# Designing a minibinder for a Bacteroidales ankyrin repeat domain-containing protein

Target sequence: MRKEQPLIQYDIKVLLALVKSLQGDKVFFKFLAENGYLELAAWSNCVRGDIEALKWLFNNEYPTLAVLSNAIDGEKHAVRWIEHTKDEFLIHFAAACRGDQKSFMWFKAKELQVFIYMITEIREVLKVQVKDSIFWYRWKW

Starting binder, 68 residues: MEEIIKLFEEFAKNPTPKKFEKLVKKIKQLKDKEDLVELYILFKKKGDDGSDDDFSELLDIVLEKISA

Folding the sequences together gives this model.
Amino acid sequence: MRKEQPLIQYDIKVLLALVKSLQGDKVFFKFLAENGYLELAAWSNCVRGDIEALKWLFNNEYPTLAVLSNAIDGEKHAVRWIEHTKDEFLIHFAAACRGDQKSFMWFKAKELQVFIYMITEIREVLKVQVKDSIFWYRWKW
Amino acid sequence: MEEIIKLFEEFAKNPTPKKFEKLVKKIKQLKDKEDLVELYILFKKKGDDGSDDDFSELLDIVLEKISA
Repeated sequence: MRKEQPLIQYDIKVLLALVKSLQGDKVFFKFLAENGYLELAAWSNCVRGDIEALKWLFNNEYPTLAVLSNAIDGEKHAVRWIEHTKDEFLIHFAAACRGDQKSFMWFKAKELQVFIYMITEIREVLKVQVKDSIFWYRWKW
Repeated sequence: MEEIIKLFEEFAKNPTPKKFEKLVKKIKQLKDKEDLVELYILFKKKGDDGSDDDFSELLDIVLEKISA
């Protein structure tokens, strides 16, 4: 039996904290981890490339979040797995994170504003990680 | 789990349908979730450099067992 709460069903306050955690804000990461949303804290690290977070999600009964992170990256098996769920939200969420305009418009048409923020942030996270690495080294030496 | 890793390495080096079928059979016998998750990571890491349908199919099989 699956215990995993669908991402669309979390309270908006929690989803906004998740957006901040995706931005790398450790205060909101800690808020999630300490207030019963450890799966979302782990997922935000997983999206940012943390393989240990990916393992944790699988080992702790959060396979949908784990696979969603890989589908966001465009991995074929993960995209196929998400499509087999027949969950329009998940399919469009992953595609919008990859830059699919039709899927982004699906969220606009449904007025799912918090997820529009989240998708926008994930796209920035994926772009900025490489640039931050270069800028970070030069600035911090 | 050691046998599966060895068979996967042999398959990755010189793929054949027989090696693939044997690998799938051994994976289907594996029941330990932590082993399956490590196997998923291994297959994902090794298949990351291309659009290899065999690695994608192995990932499908392992993922199905993890999420069952």

All structures and outcomes here come from computed predictions, not from measurements of binding.

## 1. Would Lys33Leu/Tyr40His/Ser51Asn be a step backward for this binder?

Yes, predicted binding worsens sharply. In the starting binder, Lys33 on helix 3 forms a salt bridge with the target's Glu61, while Tyr40 packs against the target's Phe58 and His77 and hydrogen-bonds to Asn70 and His77. The binder's loop residue Ser51 only grazes the target. Leucine has no charge and histidine lacks tyrosine's reach, but the variant cannot be placed reliably, so the cause is uncertain. The starting design remains the current lead.

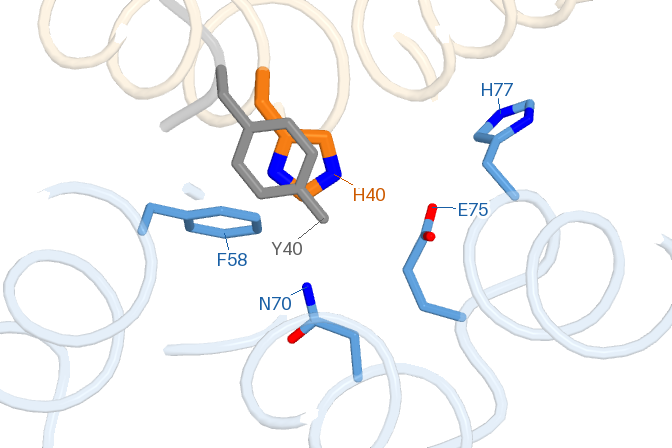
Tyr40His near the target's Phe58, Asn70 and His77, with the old side chain gray, the new one orange and target residues blue. Dashes in these pictures mark polar contacts in a single prediction; the description keeps to bonds found in a majority of the models.

## 2. Weaker or stronger: the binder with Lys33Tyr/Tyr40Leu/Lys44Leu?

Much weaker, by prediction, with no dependable bound structure. The binder's Lys44, also on helix 3, normally forms a salt bridge with the target's Glu75. These replacements remove two positive charges and the Tyr40 hydroxyl, plausibly stripping away polar contacts that position the helix.

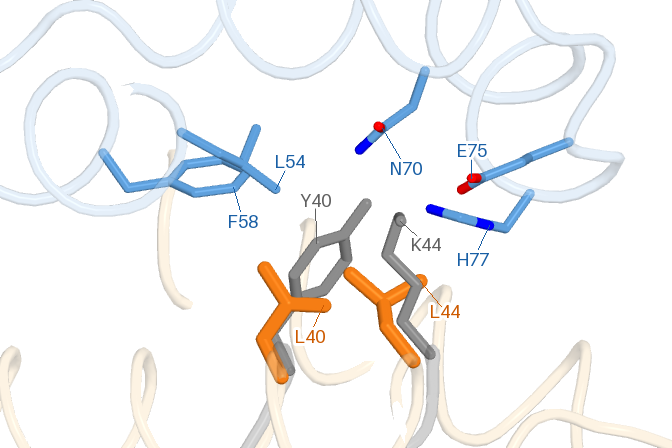
Lys44Leu/Tyr40Leu laid onto the earlier pose, beside the target's Phe58, Asn70, Glu75 and His77.

## 3. Does Lys33Ile/Glu34Ser/Glu38Asp weaken the binder's interaction with the target?

Yes, it is predicted to weaken it greatly. The binder's Glu38 packs against and pairs its charge with the target's Lys55, while Glu34 only brushes the target's Asn59. Aspartate keeps the charge on a shorter arm, and isoleucine gives up the bridge to the target's Glu61. With no trustworthy pose, these effects cannot be separated.

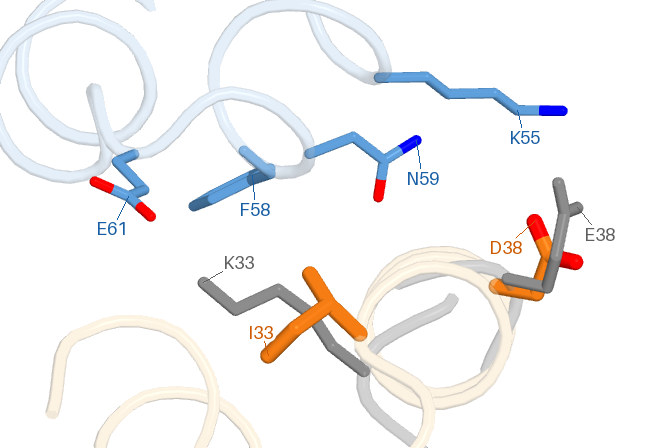
Lys33Ile/Glu38Asp with the target's Lys55, Phe58, Asn59 and Glu61.

## 4. Is Val37Ser/Asp60Thr expected to keep, gain or lose binding?

It is likely to lose a great deal, and its placement is again unclear. The binder's Val37 rests on the target's Lys55 and Phe58, a greasy surface that probably suits small, polar serine poorly. On helix 4, threonine cannot reproduce Asp60's salt bridge with the target's Arg80. Either change could contribute.

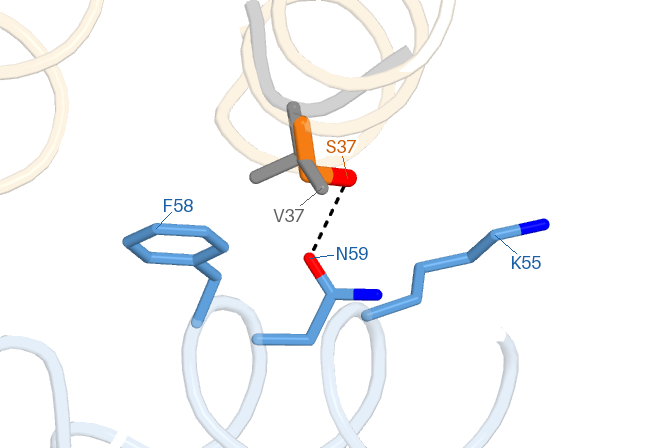
Val37Ser beside the target's Lys55, Phe58 and Asn59.

## 5. Would Glu38Val/Tyr40Trp/Leu63Tyr hurt the binder's grip?

Yes, the modelled grip is far weaker, and no convincing pose emerges. The binder's Leu63, on helix 4, sits against the target's Phe58, Val67 and Trp81. Larger rings at binder positions 40 and 63 may crowd the interface, while valine at 38 forfeits the salt bridge to the target's Lys55.

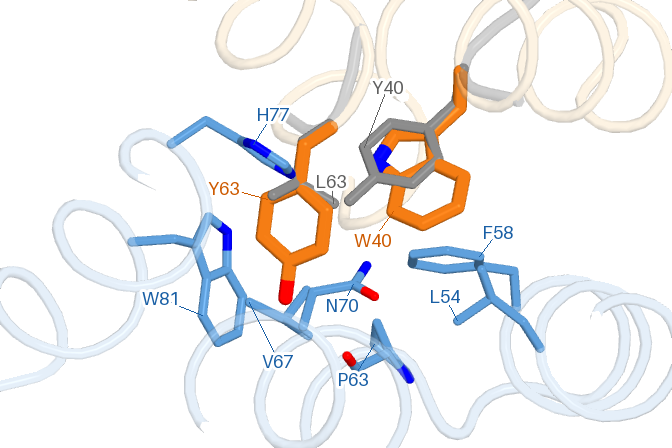
Leu63Tyr/Tyr40Trp laid onto the earlier pose, among the target's Phe58, Val67, His77 and Trp81.

## 6. Is Ile41Val/Asp48Arg predicted to be the better binder?

Yes, predicted better, and it becomes the current lead. On helix 3, the smaller Val41 keeps isoleucine's packing on the target's Ile51 and Lys55 but lets go of Leu54. The binder's Asp48 lay in a loop near the target's Glu75, two negative charges close together. Arginine makes no lasting contact, so relief from repulsion is a plausible explanation, though untested alone. The binder's Lys33 also gains a hydrogen bond to the backbone of the target's Phe58.

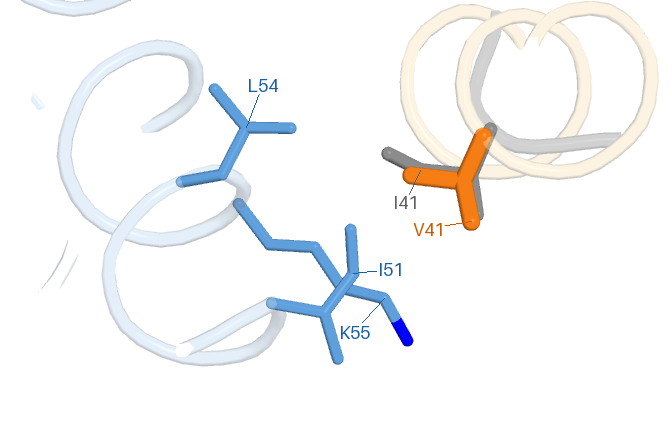
Ile41Val with the target's Ile51, Leu54 and Lys55.

## 7. Would Asp60Ile/Leu63Ile/Glu64Asp be a step backward?

No, it is a predicted step forward, and all three helix 4 replacements join the current lead. Binder position 60 trades its salt bridge for packing against the target's His77, Arg80 and Trp81. Ile63 keeps the target's Val67 and Trp81 but leaves Phe58, and Asp64 hydrogen-bonds to Trp81 where glutamate had no stable partner. Broader coverage of this aromatic patch may outweigh the lost polar contacts, which include the hydrogen bonds from the binder's Lys33 and Ser56.

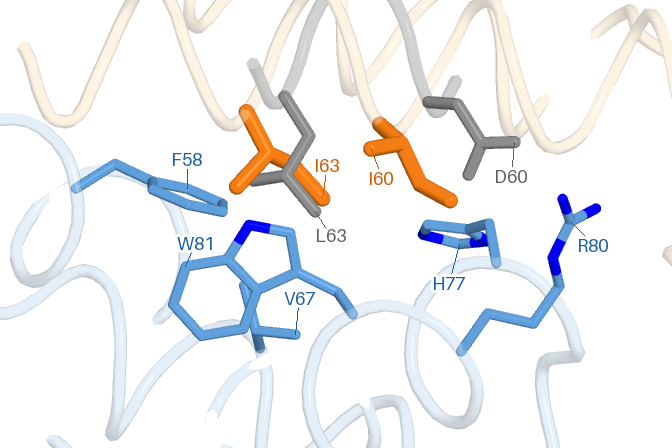
Leu63Ile/Asp60Ile with the target's Phe58, Val67, His77, Arg80 and Trp81.

## 8. Weaker or stronger: the binder with Glu38Asp/Asp53Glu/Glu57Asp?

Neither, in the prediction, so the current lead stays. The binder's Asp38 retains the salt bridge to the target's Lys55, though not the packing. On helix 4, a bridge to the target's Arg80 passes from position 53 to 57. The charges are rearranged but preserved, which may explain the tie.

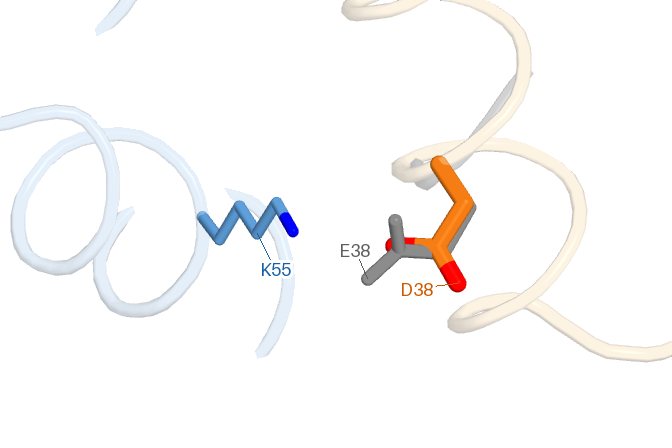
Glu38Asp beside the target's Lys55.

## 9. Does Lys44Arg/Ser56Leu/Asp64Glu weaken the interaction?

Yes, the computed interaction weakens. The binder's Arg44 gains a hydrogen bond to the target's Asn70 but loses the Glu75 salt bridge, which the binder's Arg48 picks up. Leu56 extends beyond the target's His77 to Lys76 and Arg80, while the binder's Ile60 loses touch with His77. Glu64 keeps its hydrogen bond. The bulkier side chains may disturb the existing fit, despite their new contacts.

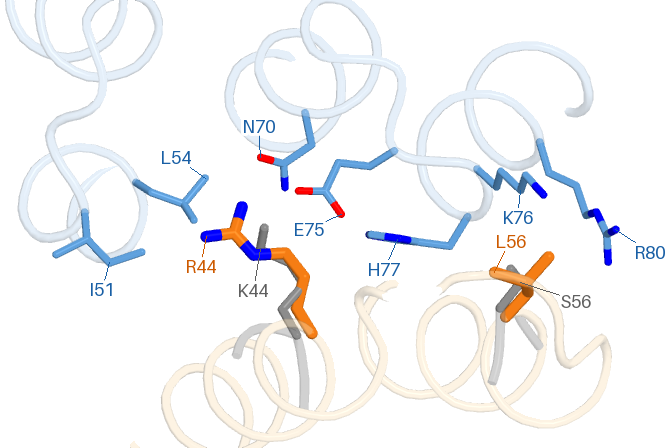
Lys44Arg/Ser56Leu with the target's Asn70, Glu75, Lys76, His77 and Arg80.

## 10. Should Glu38Asp/Val41Ile/Ile63Leu keep, gain or lose binding?

It is expected to lose binding. The binder's Leu63 regains the target's Phe58, and Ile41 touches the same residues as valine. This time, however, Asp38 hardly reaches the target's Lys55, and the binder's Lys33 and Val37 leave the target's Asn59. Since Glu38Asp was tolerated in variant 8, the combination may be what matters.

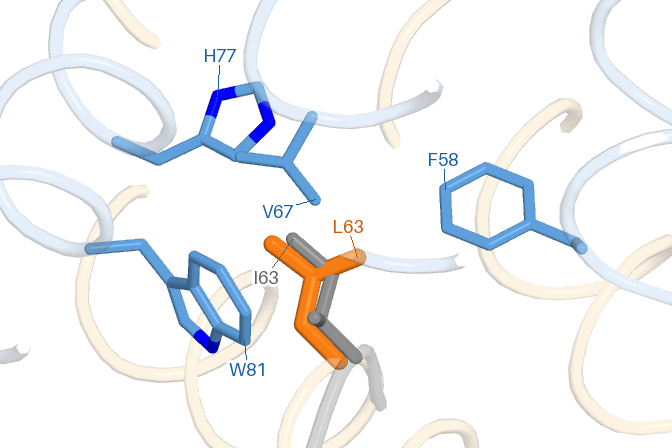
Ile63Leu with the target's Phe58, Val67, His77 and Trp81.

## 11. Would Leu30His/Ser56Asp/Ser67Ala hurt the binder's grip?

No, it is predicted to improve it, making this the current lead. The contacts do not explain why. Binder loop position 30 still has no regular partner, Asp56 packs on the target's His77 as serine did, and Ala67 still meets the target's Pro63. The binder's Asp53 even loses its bridge to the target's Arg80. Aspartate may suit the nearby positive charges, and alanine generally favors helices, but both explanations are conjecture.

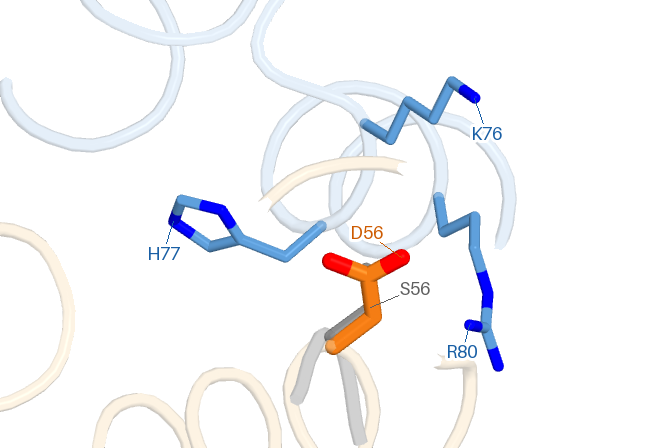
Ser56Asp near the target's Lys76, His77 and Arg80.

## 12. Is Lys44Val/Asp56Ile/Ile66Ala predicted to be the better binder?

No, predicted worse. The binder's Val44 cannot form a salt bridge with the target's Glu75, and Ala66, near the end of helix 4, loses isoleucine's packing on the target's Phe58. Ile56 spreads onto the target's Lys76 and Arg80, as leucine did, but apparently does not make up for those losses.

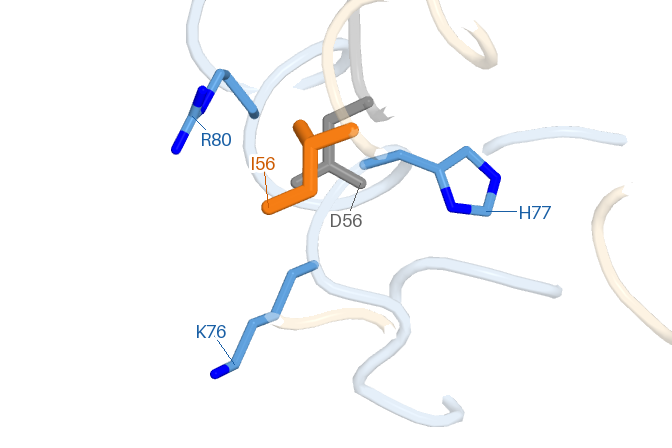
Asp56Ile near the target's Lys76, His77 and Arg80.

## 13. Would Pro15Gln/Asp49Lys be a step backward?

No, the prediction is more like standing still, and neither replacement is kept. Both sit in binder loops without persistent target contact before or after, which probably explains why even a charge reversal matters little.

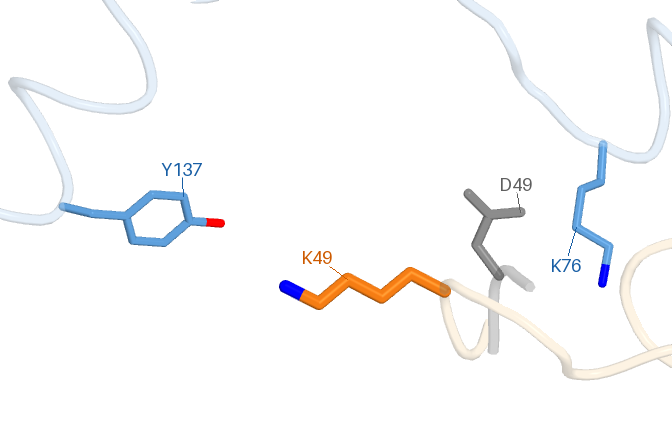
Asp49Lys with the target's Lys76 and Tyr137.

## 14. Weaker or stronger: the binder with Glu34Asp/Val37Ala/Glu38Gln?

Weaker, as modelled. The binder's Asp34 gains hydrogen bonds to the target's Asn59, but Ala37 reaches only Phe58, where valine also covered Lys55 and Asn59. Neutral Gln38 loses both its packing and its salt bridge with the target's Lys55. Loosening the hold on that lysine from two sides likely costs more than the new bonds return.

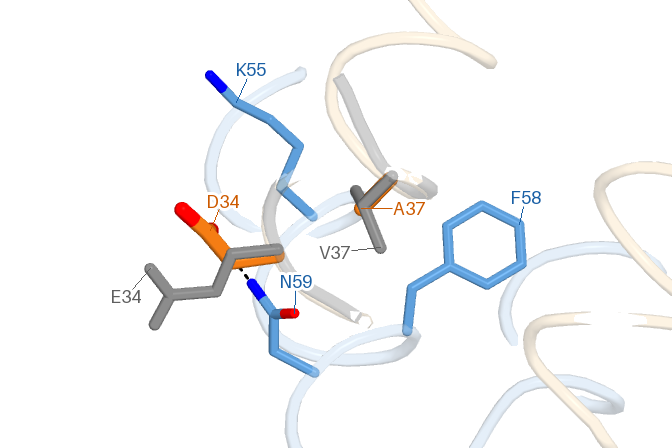
Val37Ala/Glu34Asp with the target's Lys55, Phe58 and Asn59.

## 15. Does Lys33Trp/Glu34Asp/Ala67Val weaken the interaction?

Yes, the predicted loss is large, and the contacts offer little explanation. By now the binder's Lys33 only skims the target, whereas tryptophan packs on the target's Glu61. Asp34 merely brushes the target's Asn59, and Val67 adds Trp81 to its Pro63 contact. Extra bulk at both edges of the interface may be unwelcome.

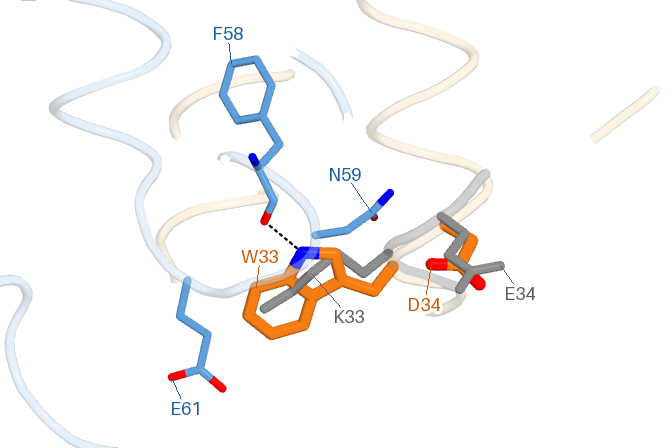
Lys33Trp/Glu34Asp with the target's Phe58, Asn59 and Glu61.

## 16. Is Asp49Lys/Ile61Leu expected to keep, gain or lose binding?

It is likely to keep it, leaving the current lead unchanged. Neither binder position 49, in its loop, nor position 61, on helix 4, engages the target consistently with either side chain.

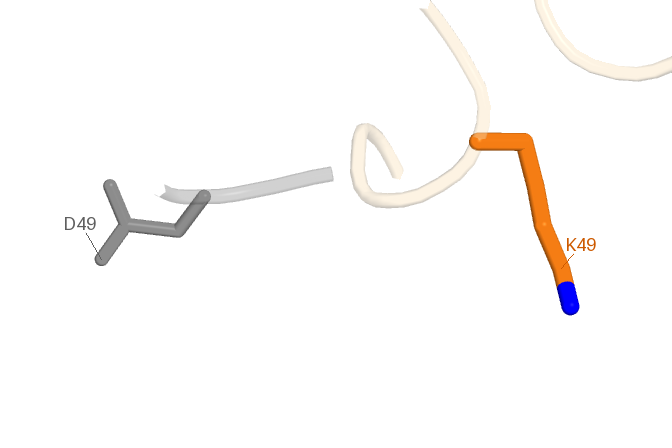
Asp49Lys, with the old binder laid onto the new pose and no target residue close enough to draw.

## What this target wants from a binder

The best design is variant 11, carrying Leu30His/Ile41Val/Asp48Arg/Ser56Asp/Asp60Ile/Leu63Ile/Glu64Asp/Ser67Ala. Its interface is confidently modelled, and it is predicted to bind far better than the start.

Final sequence: MEEIIKLFEEFAKNPTPKKFEKLVKKIKQHKDKEDLVELYVLFKKKGRDGSDDDFDELLIIVIDKIAA

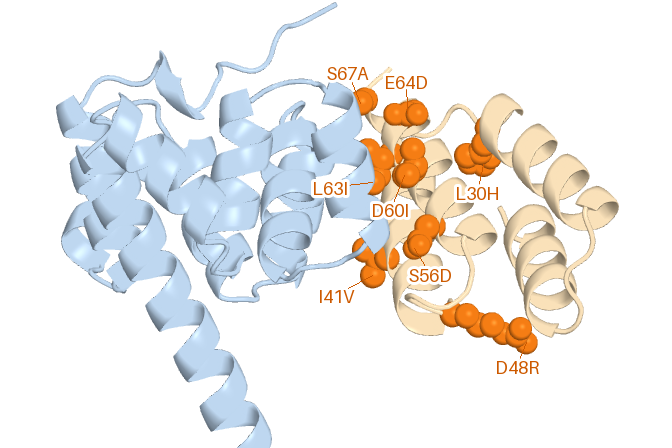
The final complex, with the target pale blue, the binder pale orange and side chains that differ from the start as orange spheres.

Every replacement was tested in company, so individual preferences are inferences. On binder helix 3, the predictions favor valines at 37 and 41 against the target's Lys55, Phe58 and Ile51, and Tyr40 for both packing and hydrogen bonds around His77. They also favor complementary charges: the binder's Glu38 for the target's Lys55, and its Lys44 for Glu75.

On helix 4, they favor branched hydrophobic side chains: Leu59 and Ile60 on the target's His77, Ile63 on Val67 and Trp81, and Ile66 on Phe58. Short side chains complete this face, with the binder's Asp56 beside the target's His77, Asp64 bonded to Trp81 and Ala67 against Pro63.

The predictions argue against shrinking binder position 37, neutralizing 38 or 44, replacing Tyr40, making 56 large and hydrophobic, or placing a negative charge at 48. Lys33 is also best left alone: it ends with little contact, yet every variant that replaced it is predicted to bind far worse.